# Fitting a minibinder to a carbon starvation induced regulator

This site on the carbon starvation induced regulator from Burkholderiales poses a mixed chemical problem. Aromatic rings and prolines offer greasy surface to bury, while nearby histidines, arginines and aspartates need polar partners or access to water.

The target sequence: MANDTSSSAASLTTLAFRRLRADIISGDLRPGERLRIQVLVERYGIGATAIRESLSRLSSDGLVEFQEQRGFCVAPVSREELLDLTKTRIALEGMALRLAMENGSLEWESKVVSNFHRLSKTPLPTSPELFAEWFGAHSVFHESLLEGCESPTLLHLCRLLREKLARYHNLSVRNTTIENRDAMTEHKKLMEAVVARDAEMGQRLVAEHFSKSAQLVLVEFDKAFPSKAGKPGTRAEVAG

The starting minibinder, 73 residues long: MDERFKGLSPDIVKYLEELEEAIENTDDEEEPVAFKVAYRLMLPLGKRAADDGEDPDLDDILAAVVQYFQIFF

Co-folded model of the target and the binder:
């Protein structure tokens, strides 16, 4: 909670943005749900001006839509968007990884190896505090893989696609029994391709990793949103 | 004990209660999403095992949560 109300107007808009974003990406605010400003003021205890500004920022990111007859709503989901986001992510992260291997210094390479090592040694997180530490180590490893590309614009776009796809699997996946997949070995092979500067292998591994993940999400998406699978005219119209 | 947690083992209940507290108390941008997702994954896994008369292992549930993030993030 902010300790200084005189400096908090921009802070309140940022807080509203973060809370709305987290609820949308986590799925607590459902696709197509109408976002009534007075309801959100009550939900977050934040004034209407900050809420409205936050909704405009989220609309620019594609997490919120404005519909002239309904106002703001949570962006709908669709099978087509899931597939499109996956394809685009594979292309952009593949490009970022290739550029990282072409441009990255030995210092960058050493950082990637070190970050993978830390992740591989992080035990099961037996408390939420330890879970935050594990999640941080995981995130740092994935971010470090791409940092050698030396393109802040490309990194920003990769993060945006990751966030938009995160919503799909957070909404869809209810059962985590994924017994036939060793993600840590997949991460290790990516790190090894980076160290070897083998751009073709790195791009292939990225495509394989995200394609496999998208296939799992697609199965769960069809279960979670059956009205959008195979029925004519039920897609965005039902959600939007 | 909370009715939401009926039948769950004490270590799972403790973890879920700590997750609720962490969600309320964090100012970080990314942690609330991760905590909310972990909570949503863990609660049904614990309840399903309890409904089946099994004693769910917290470590097995946490391994499933960790694998979720490694696969999709």
């Amino acid at each position: 909670m902010a300790n200084d109300t005189s400096s908090s107007a921009a802070s309140l808009t940022t807080l509203a943005f973060r809370r709305l974003r987290a609820d949308i990406i986590s799925g607590d605010l459902r696709p197509g749900e109408r976002l009534r400003i007075q309801v959100l003021v009550e939900r977050y205890g934040i004034g209407a001006t900050a809420i409205r500004e936050s909704l405009s920022r989220l609309s620019s990111d594609g997490l919120v839509e404005f519909q002239e007859q309904r106002g703001f709503c949570v962006a709908p989901v669709s099978r087509e968007e899931l597939l499109d986001l996956t394809k685009t992510r594979i292309a952009l992260e593949g490009m970022a990884l290739r550029l990282a291997m072409e441009n990255g210094s030995l210092e960058w390479e050493s950082k990637v190896v070190s970050n993978f090592h830390r992740l591989s040694k992080t035990p099961l997180p037996t408390s939420p505090e330890l879970f935050a530490e594990w999640f941080g180590a995981h995130s740092v490893f994935h971010e470090s893989l791409l940092e050698g590309c030396e393109s802040p614009t490309l990194l920003h776009l990769c993060r945006l696609l990751r966030e938009k796809l995160a919503r799909y699997h957070n909404l869809s996946v209810r059962n985590t029994t994924i017994e036939n997949r060793d993600a840590m070995t997949e991460h290790k092979k990516l790190m090894e391709a980076v160290v070897a500067r083998d751009a073709e292998m790195g791009q292939r591994l990225v495509a394989e990793h995200f394609s496999k993940s998208a296939q799992l999400v697609l199965v769960e998406f069809d279960k979670a949103f059956p009205s959008k699978a195979g029925k004519p005219g039920t897609r965005a119209e039902v959600a939007g | 004990m909370d009715e939401r947690f009926k039948g769950l083992s004490p270590d799972i209940v403790k973890y879920l209660e700590e997750l609720e507290e962490a969600i309320e108390n964090t100012d970080d941008e990314e942690e609330p999403v991760a905590f909310k997702v972990a909570y949503r994954l863990m609660l049904p896994l614990g309840k399903r095992a309890a409904d089946d008369g099994e004693d769910p292992d917290l470590d097995d549930i946490l391994a499933a949560v960790v694998q979720y993030f490694q696969i999709f993030f």

Every structure and binding outcome here comes from computation, and nothing has been measured. Each mutant makes several swaps in the current lead, the best binder so far.

## Binder helices 2 and 3

What do Glu29Ala, Ala38Val, Arg40Lys and Phe73Ile do to the starting design?

Result: Predicted binding is about the same, so the starting design remains the current lead. Ala29 gives up a salt bridge to the target's Arg18. Lys40 gains one to the target's Asp28 but loses a hydrogen bond to its Asn170 backbone. Val38 still touches target Phe131, while Ile73 meets target His138 instead of Ala166 and His169. Gains and losses may cancel.

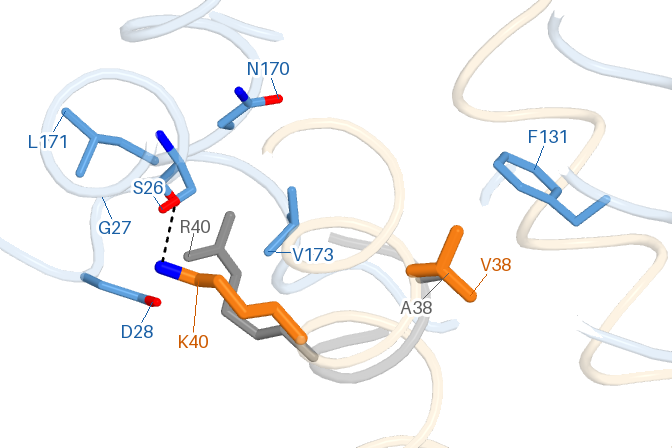
Arg40Lys and Ala38Val are shown with target Ser26, Asp28, Phe131 and Asn170, with old side chains gray, new ones orange and target residues blue. Each close-up shows one of several predicted models, with close polar atoms joined by dashes; the text counts only contacts that most of the models share.

How does a mutant with Leu19Arg, Ala38Ile, Asp59Phe and Val66Ala fare?

Result: Predicted binding is much weaker, and the swaps are dropped. The original residues rest against the target's Pro128, Phe131, Leu124 and, for Val66, Pro125 and Trp134. The mutant cannot be placed reliably, so its contacts are unknown. Adding a charge and reshaping three side chains may spoil the fit to this nonpolar patch.

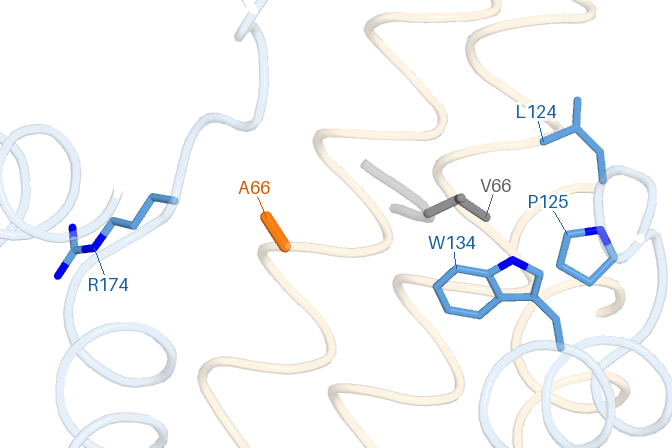
Val66Ala is overlaid on the earlier design's pose, near target Leu124, Pro125 and Trp134.

What follows from Phe35Leu and Phe72Gln?

Result: The pair makes predicted binding far weaker and is discarded. The binder's Phe35 covers target Phe131 and Ala132, and its Phe72 nestles among target His169, Val173, Ile178, Ser213, Leu216 and Val217. No trustworthy complex emerges for the mutant. Polar glutamine probably suits that largely greasy pocket poorly, though either lost ring could matter.

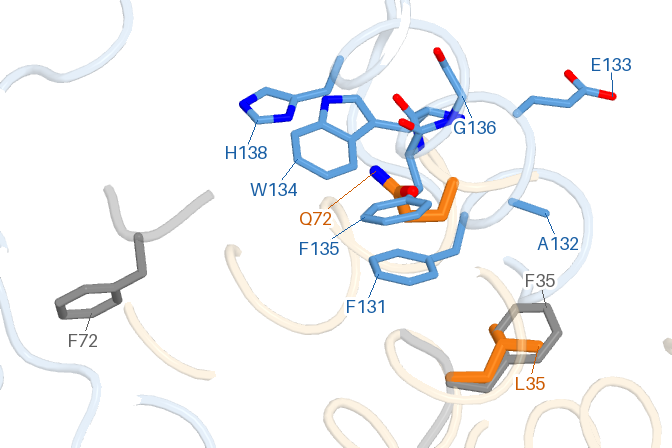
Phe72Gln and Phe35Leu are laid onto the earlier design's pose, with target Phe131, Trp134, Phe135 and His138.

What happens with Glu31Leu, Lys36Gln, Leu41Met and Tyr68Phe?

Result: Predicted binding is stronger, and this mutant becomes the current lead. Leu31 keeps contact with target Ala132 and adds Phe135. Gln36 replaces salt bridges to target Asp23 and Asp28 with hydrogen bonds to both and to Ser26. Met41 settles against target Val173, which leucine only grazes. Phe68 loses the hydrogen bonds to target His169 and Asn170, but lies against His169, Val173 and Ile178. Better nonpolar coverage may explain the gain, though no swap can be credited alone.

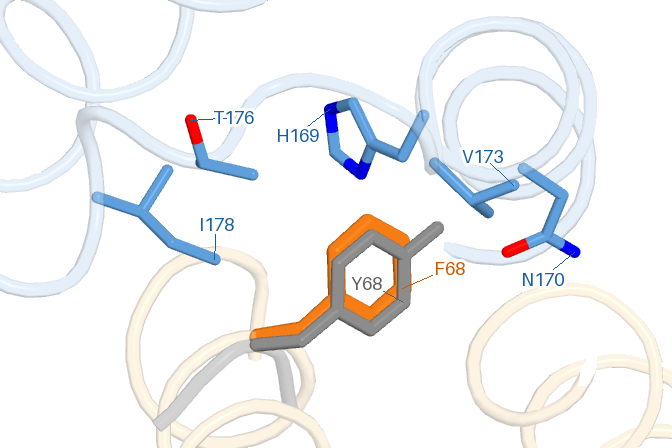
Tyr68Phe appears beside target His169, Asn170, Val173 and Ile178.

## Around the binder's C-terminus

Do Gln70Ser and Ile71Tyr make a difference?

Result: Predicted binding holds roughly level, and neither swap is kept. Short Ser70 scarcely reaches target Trp134, which glutamine leans on. Tyr71 gains a hydrogen bond to target Arg181 and touches Ala183, but leaves Ile178. Both positions seem to allow some variety.

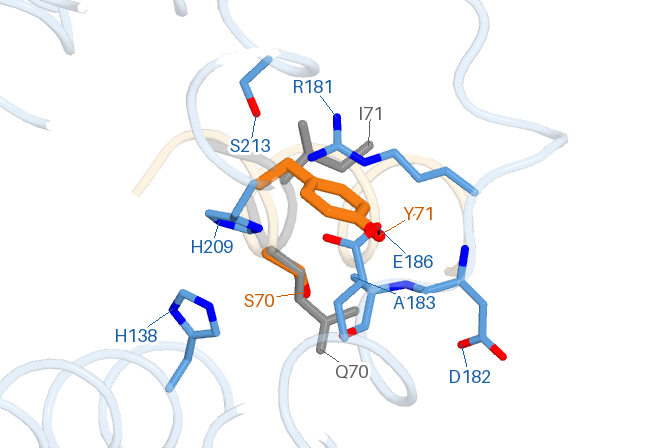
Ile71Tyr and Gln70Ser are drawn with target His138, Arg181, Ala183 and Ser213.

What about Ala34Trp, Gln67Trp, Gln70Asp and Phe72Thr?

Result: This mutant has weaker predicted binding and is set aside. The binder shifts, with Trp34 meeting target Ile25, Arg162, Glu163 and Ala166 instead of Phe131 and Phe135. Trp67 loses glutamine's hydrogen bonds to the target backbone. Asp70 and Thr72 hydrogen-bond to target His138 and His169 respectively, but Thr72 lacks the ring's contacts with target Ser213 and Val217. The new polar bonds apparently cannot offset these losses.

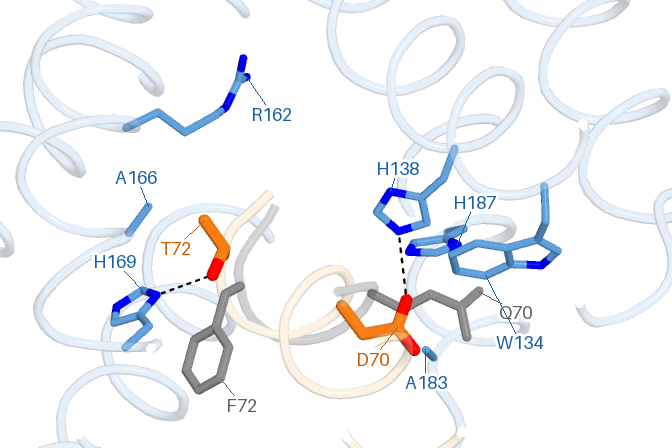
Phe72Thr and Gln70Asp are shown among target Trp134, His138, His169 and His187.

How do Pro44Tyr and Phe73Asn affect the design?

Result: They give stronger predicted binding, and both enter the current lead. Tyr44 reaches target Arg174, whereas proline has no consistent partner. Asn73 stays against target His138 and His142, gives up Ser139 and Arg162, and adds hydrogen bonds to target Arg89 and, through its backbone, His142. An amide plausibly suits this polar corner, but the gain could equally come from Tyr44 or from a salt bridge that appears between binder Glu24 and target Arg19.

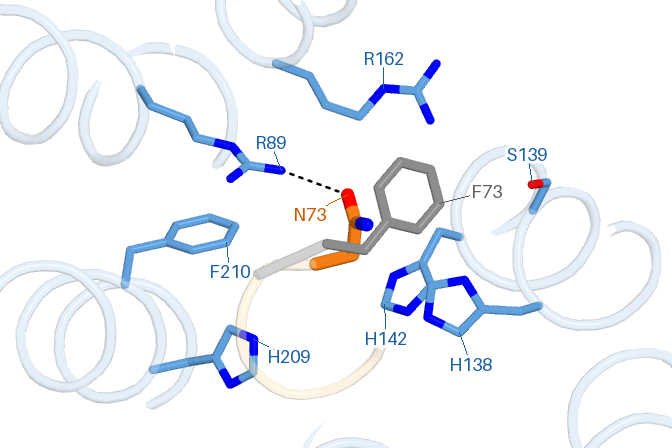
Phe73Asn is pictured with target Arg89, His138 and His142.

## The target's proline loop, aromatic patch and neighboring pocket

What is the effect of Glu18Gly and Asp59Glu?

Result: There is little change in predicted binding, and the current lead stands. Gly18 nearly loses contact with target Pro128, while Glu59 rests on target Leu124 just as aspartate does. The Glu18 side chain probably contributes little.

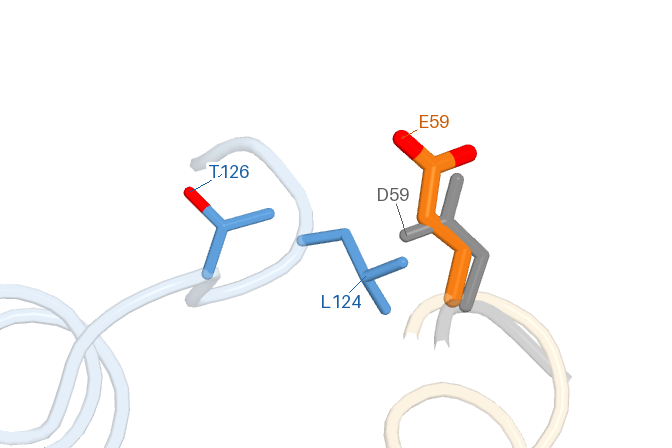
Asp59Glu is shown next to target Leu124 and Thr126.

Where do Val65Asn and Phe69Ile take the design?

Result: Predicted binding is weaker, so neither is retained. Asn65 only brushes target Phe131, which valine sits against. Ile69 keeps target Phe131 and Trp134 but misses Phe135, and binder Asn73 loses its bond to target Arg89. Thinner coverage of the aromatic patch is a likely cause.

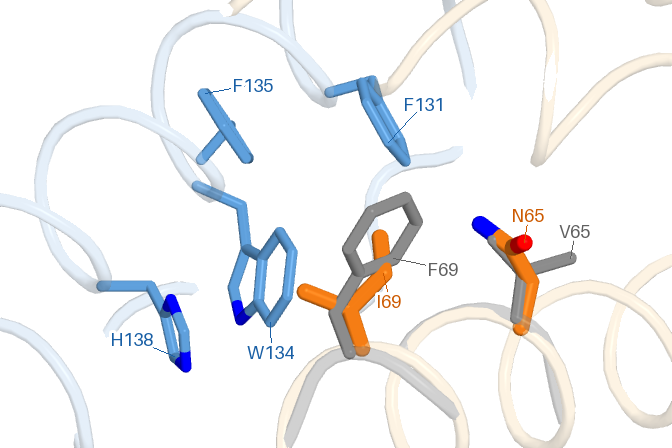
Phe69Ile and Val65Asn appear with target Phe131, Trp134 and Phe135.

What comes of Tyr15Trp with Gln67Tyr?

Result: Much weaker predicted binding rules this mutant out. Trp15 still lies along target Thr126, Ser127 and Pro128 and adds Phe131, with one hydrogen bond moving from the Ser127 backbone to that of Thr126. Tyr67 bonds to the target backbone at Glu179 instead of Arg181. Binder Glu18 now approaches target Glu129, which may repel it, but the contacts do not clearly explain so large a drop.

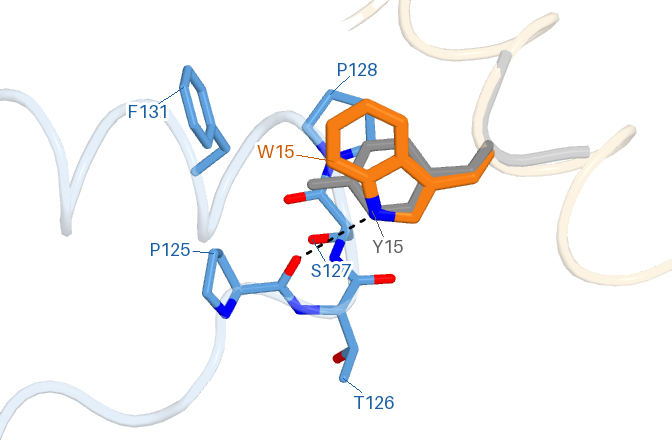
Tyr15Trp is drawn beside target Pro125, Thr126, Ser127, Pro128 and Phe131.

How does the design respond to Gln67Glu and Phe72Lys?

Result: Its predicted binding becomes far weaker, and the current lead stays. Before the swaps, Gln67 bonds to the target's Arg181 backbone and Phe72 lies against its His169, Ser213 and Val217. The mutant's position on the target is uncertain. Glutamate lacks glutamine's hydrogen bond donor, and burying lysine's charge is costly, so either could contribute.

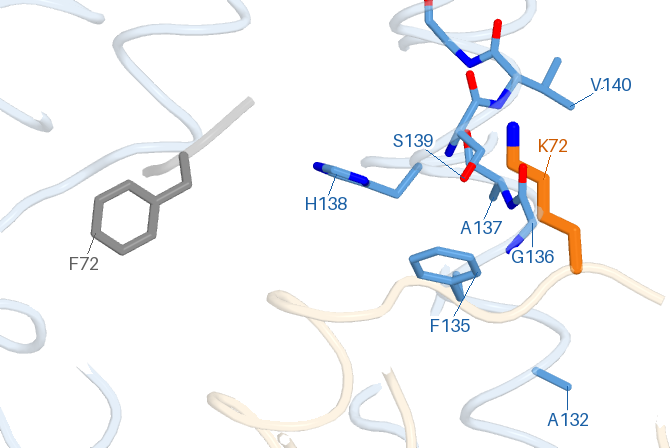
Phe72Lys is superimposed on the earlier design's pose, with target Phe135, His138 and Ser139.

What do Tyr15Lys and Ile71Val bring?

Result: Predicted binding is much weaker, and both are left behind. Lys15 makes a hydrogen bond to the target's Thr126 backbone but loses tyrosine's bonds and close fit along that loop. Val71 retains its backbone bonds to target His209 and Ser213. The missing ring is the likelier cause, although the swaps are not tested separately.

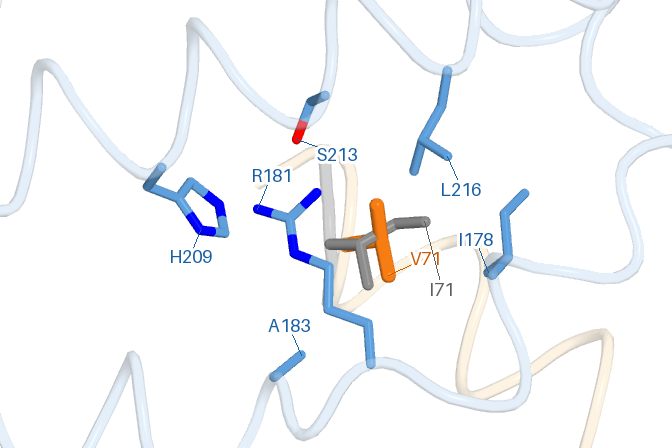
Ile71Val is shown among target Ile178, Arg181, His209 and Ser213.

## From the binder's first loop to its tail

How do Asp27Asn, Leu31Val, Ala38Glu and Val65Pro play out?

Result: Together they leave predicted binding far weaker, and none is adopted. In the current lead, Asp27 forms a salt bridge with target Arg18, Leu31 covers target Ala132 and Phe135, and Ala38 and Val65 touch target Phe131. The mutant yields no dependable arrangement. Proline may disrupt helix 3, and glutamate may be unwelcome beside Phe131.

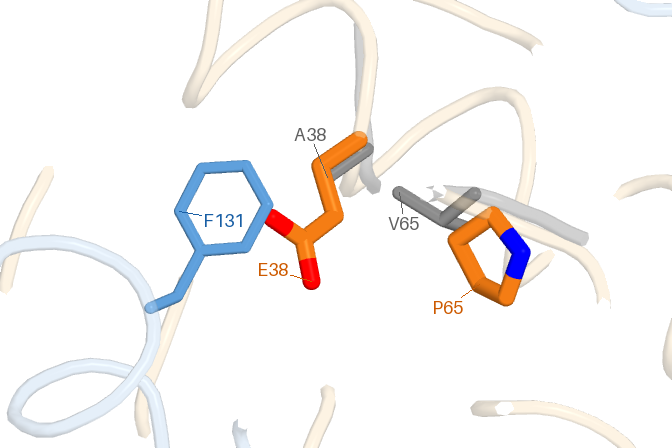
Val65Pro and Ala38Glu are laid onto the earlier design's pose, with target Phe131.

Does anything change with Phe35Tyr and Gln70Ser?

Result: Predicted binding is essentially unchanged, so the current lead remains. Tyr35 preserves the ring's contacts with target Pro128 and Phe131 and adds a hydrogen bond to the Pro128 backbone. Ser70 largely loses touch with target Trp134 and His187. These effects may be small or may offset each other.

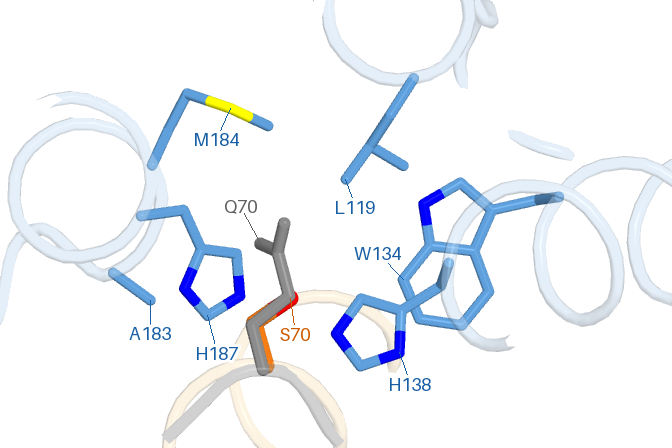
Gln70Ser appears with target Trp134, His138, Ala183 and His187.

What happens with Ile71Leu and Asn73Ser?

Result: The mutant shows similar predicted binding and is not carried forward. Leu71 keeps the backbone bonds to target His209 and Ser213. Ser73 still touches target His142 but loses asparagine's hydrogen bonds, which suggests that they are not essential.

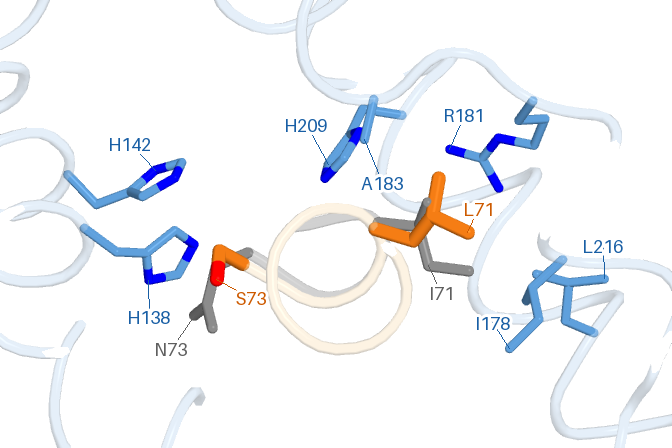
Ile71Leu and Asn73Ser are drawn with target His142, Ile178, Arg181 and His209.

## The whole interface

The best design overall carries Glu31Leu, Lys36Gln, Leu41Met, Pro44Tyr, Tyr68Phe and Phe73Asn. Its predicted binding is stronger than the starting design's, and its interface is confidently modelled.

Its sequence: MDERFKGLSPDIVKYLEELEEAIENTDDEELPVAFQVAYRMMLYLGKRAADDGEDPDLDDILAAVVQFFQIFN

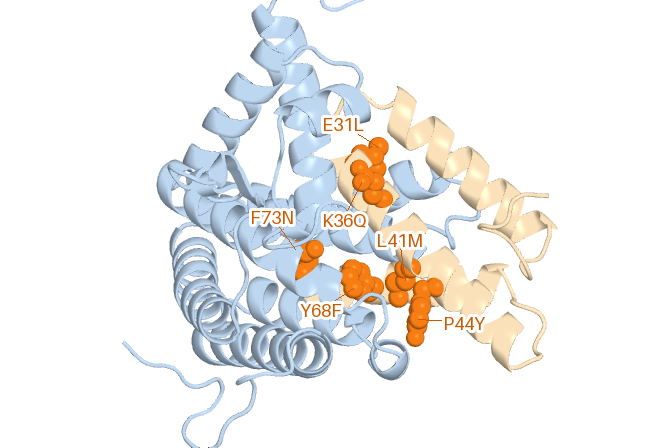
The final complex shows the target in pale blue and the binder in pale orange, with side chains that differ from the start as orange spheres.

Because swaps always come in groups, lessons about single positions are inferences. The predictions favor nonpolar cover for the target's Phe131, Trp134 and Phe135, supplied by binder Leu31, Val65, Val66 and Phe69, a ring at 35, and small residues at 34 and 38. They also favor binder Tyr15 along the target's proline loop and binder Phe72 against target His169 and Val217.

Around this core, the favored binder has Gln36 hydrogen-bonding to the target's aspartates, Met41 and Phe68 against target Val173, and Tyr44 against target Arg174. Binder positions 18, 70, 71 and 73 appear more forgiving. The predictions argue against polar or charged replacements at 38, 65 and 72, proline within helix 3, great bulk at 34, and replacing Tyr15 or Gln67.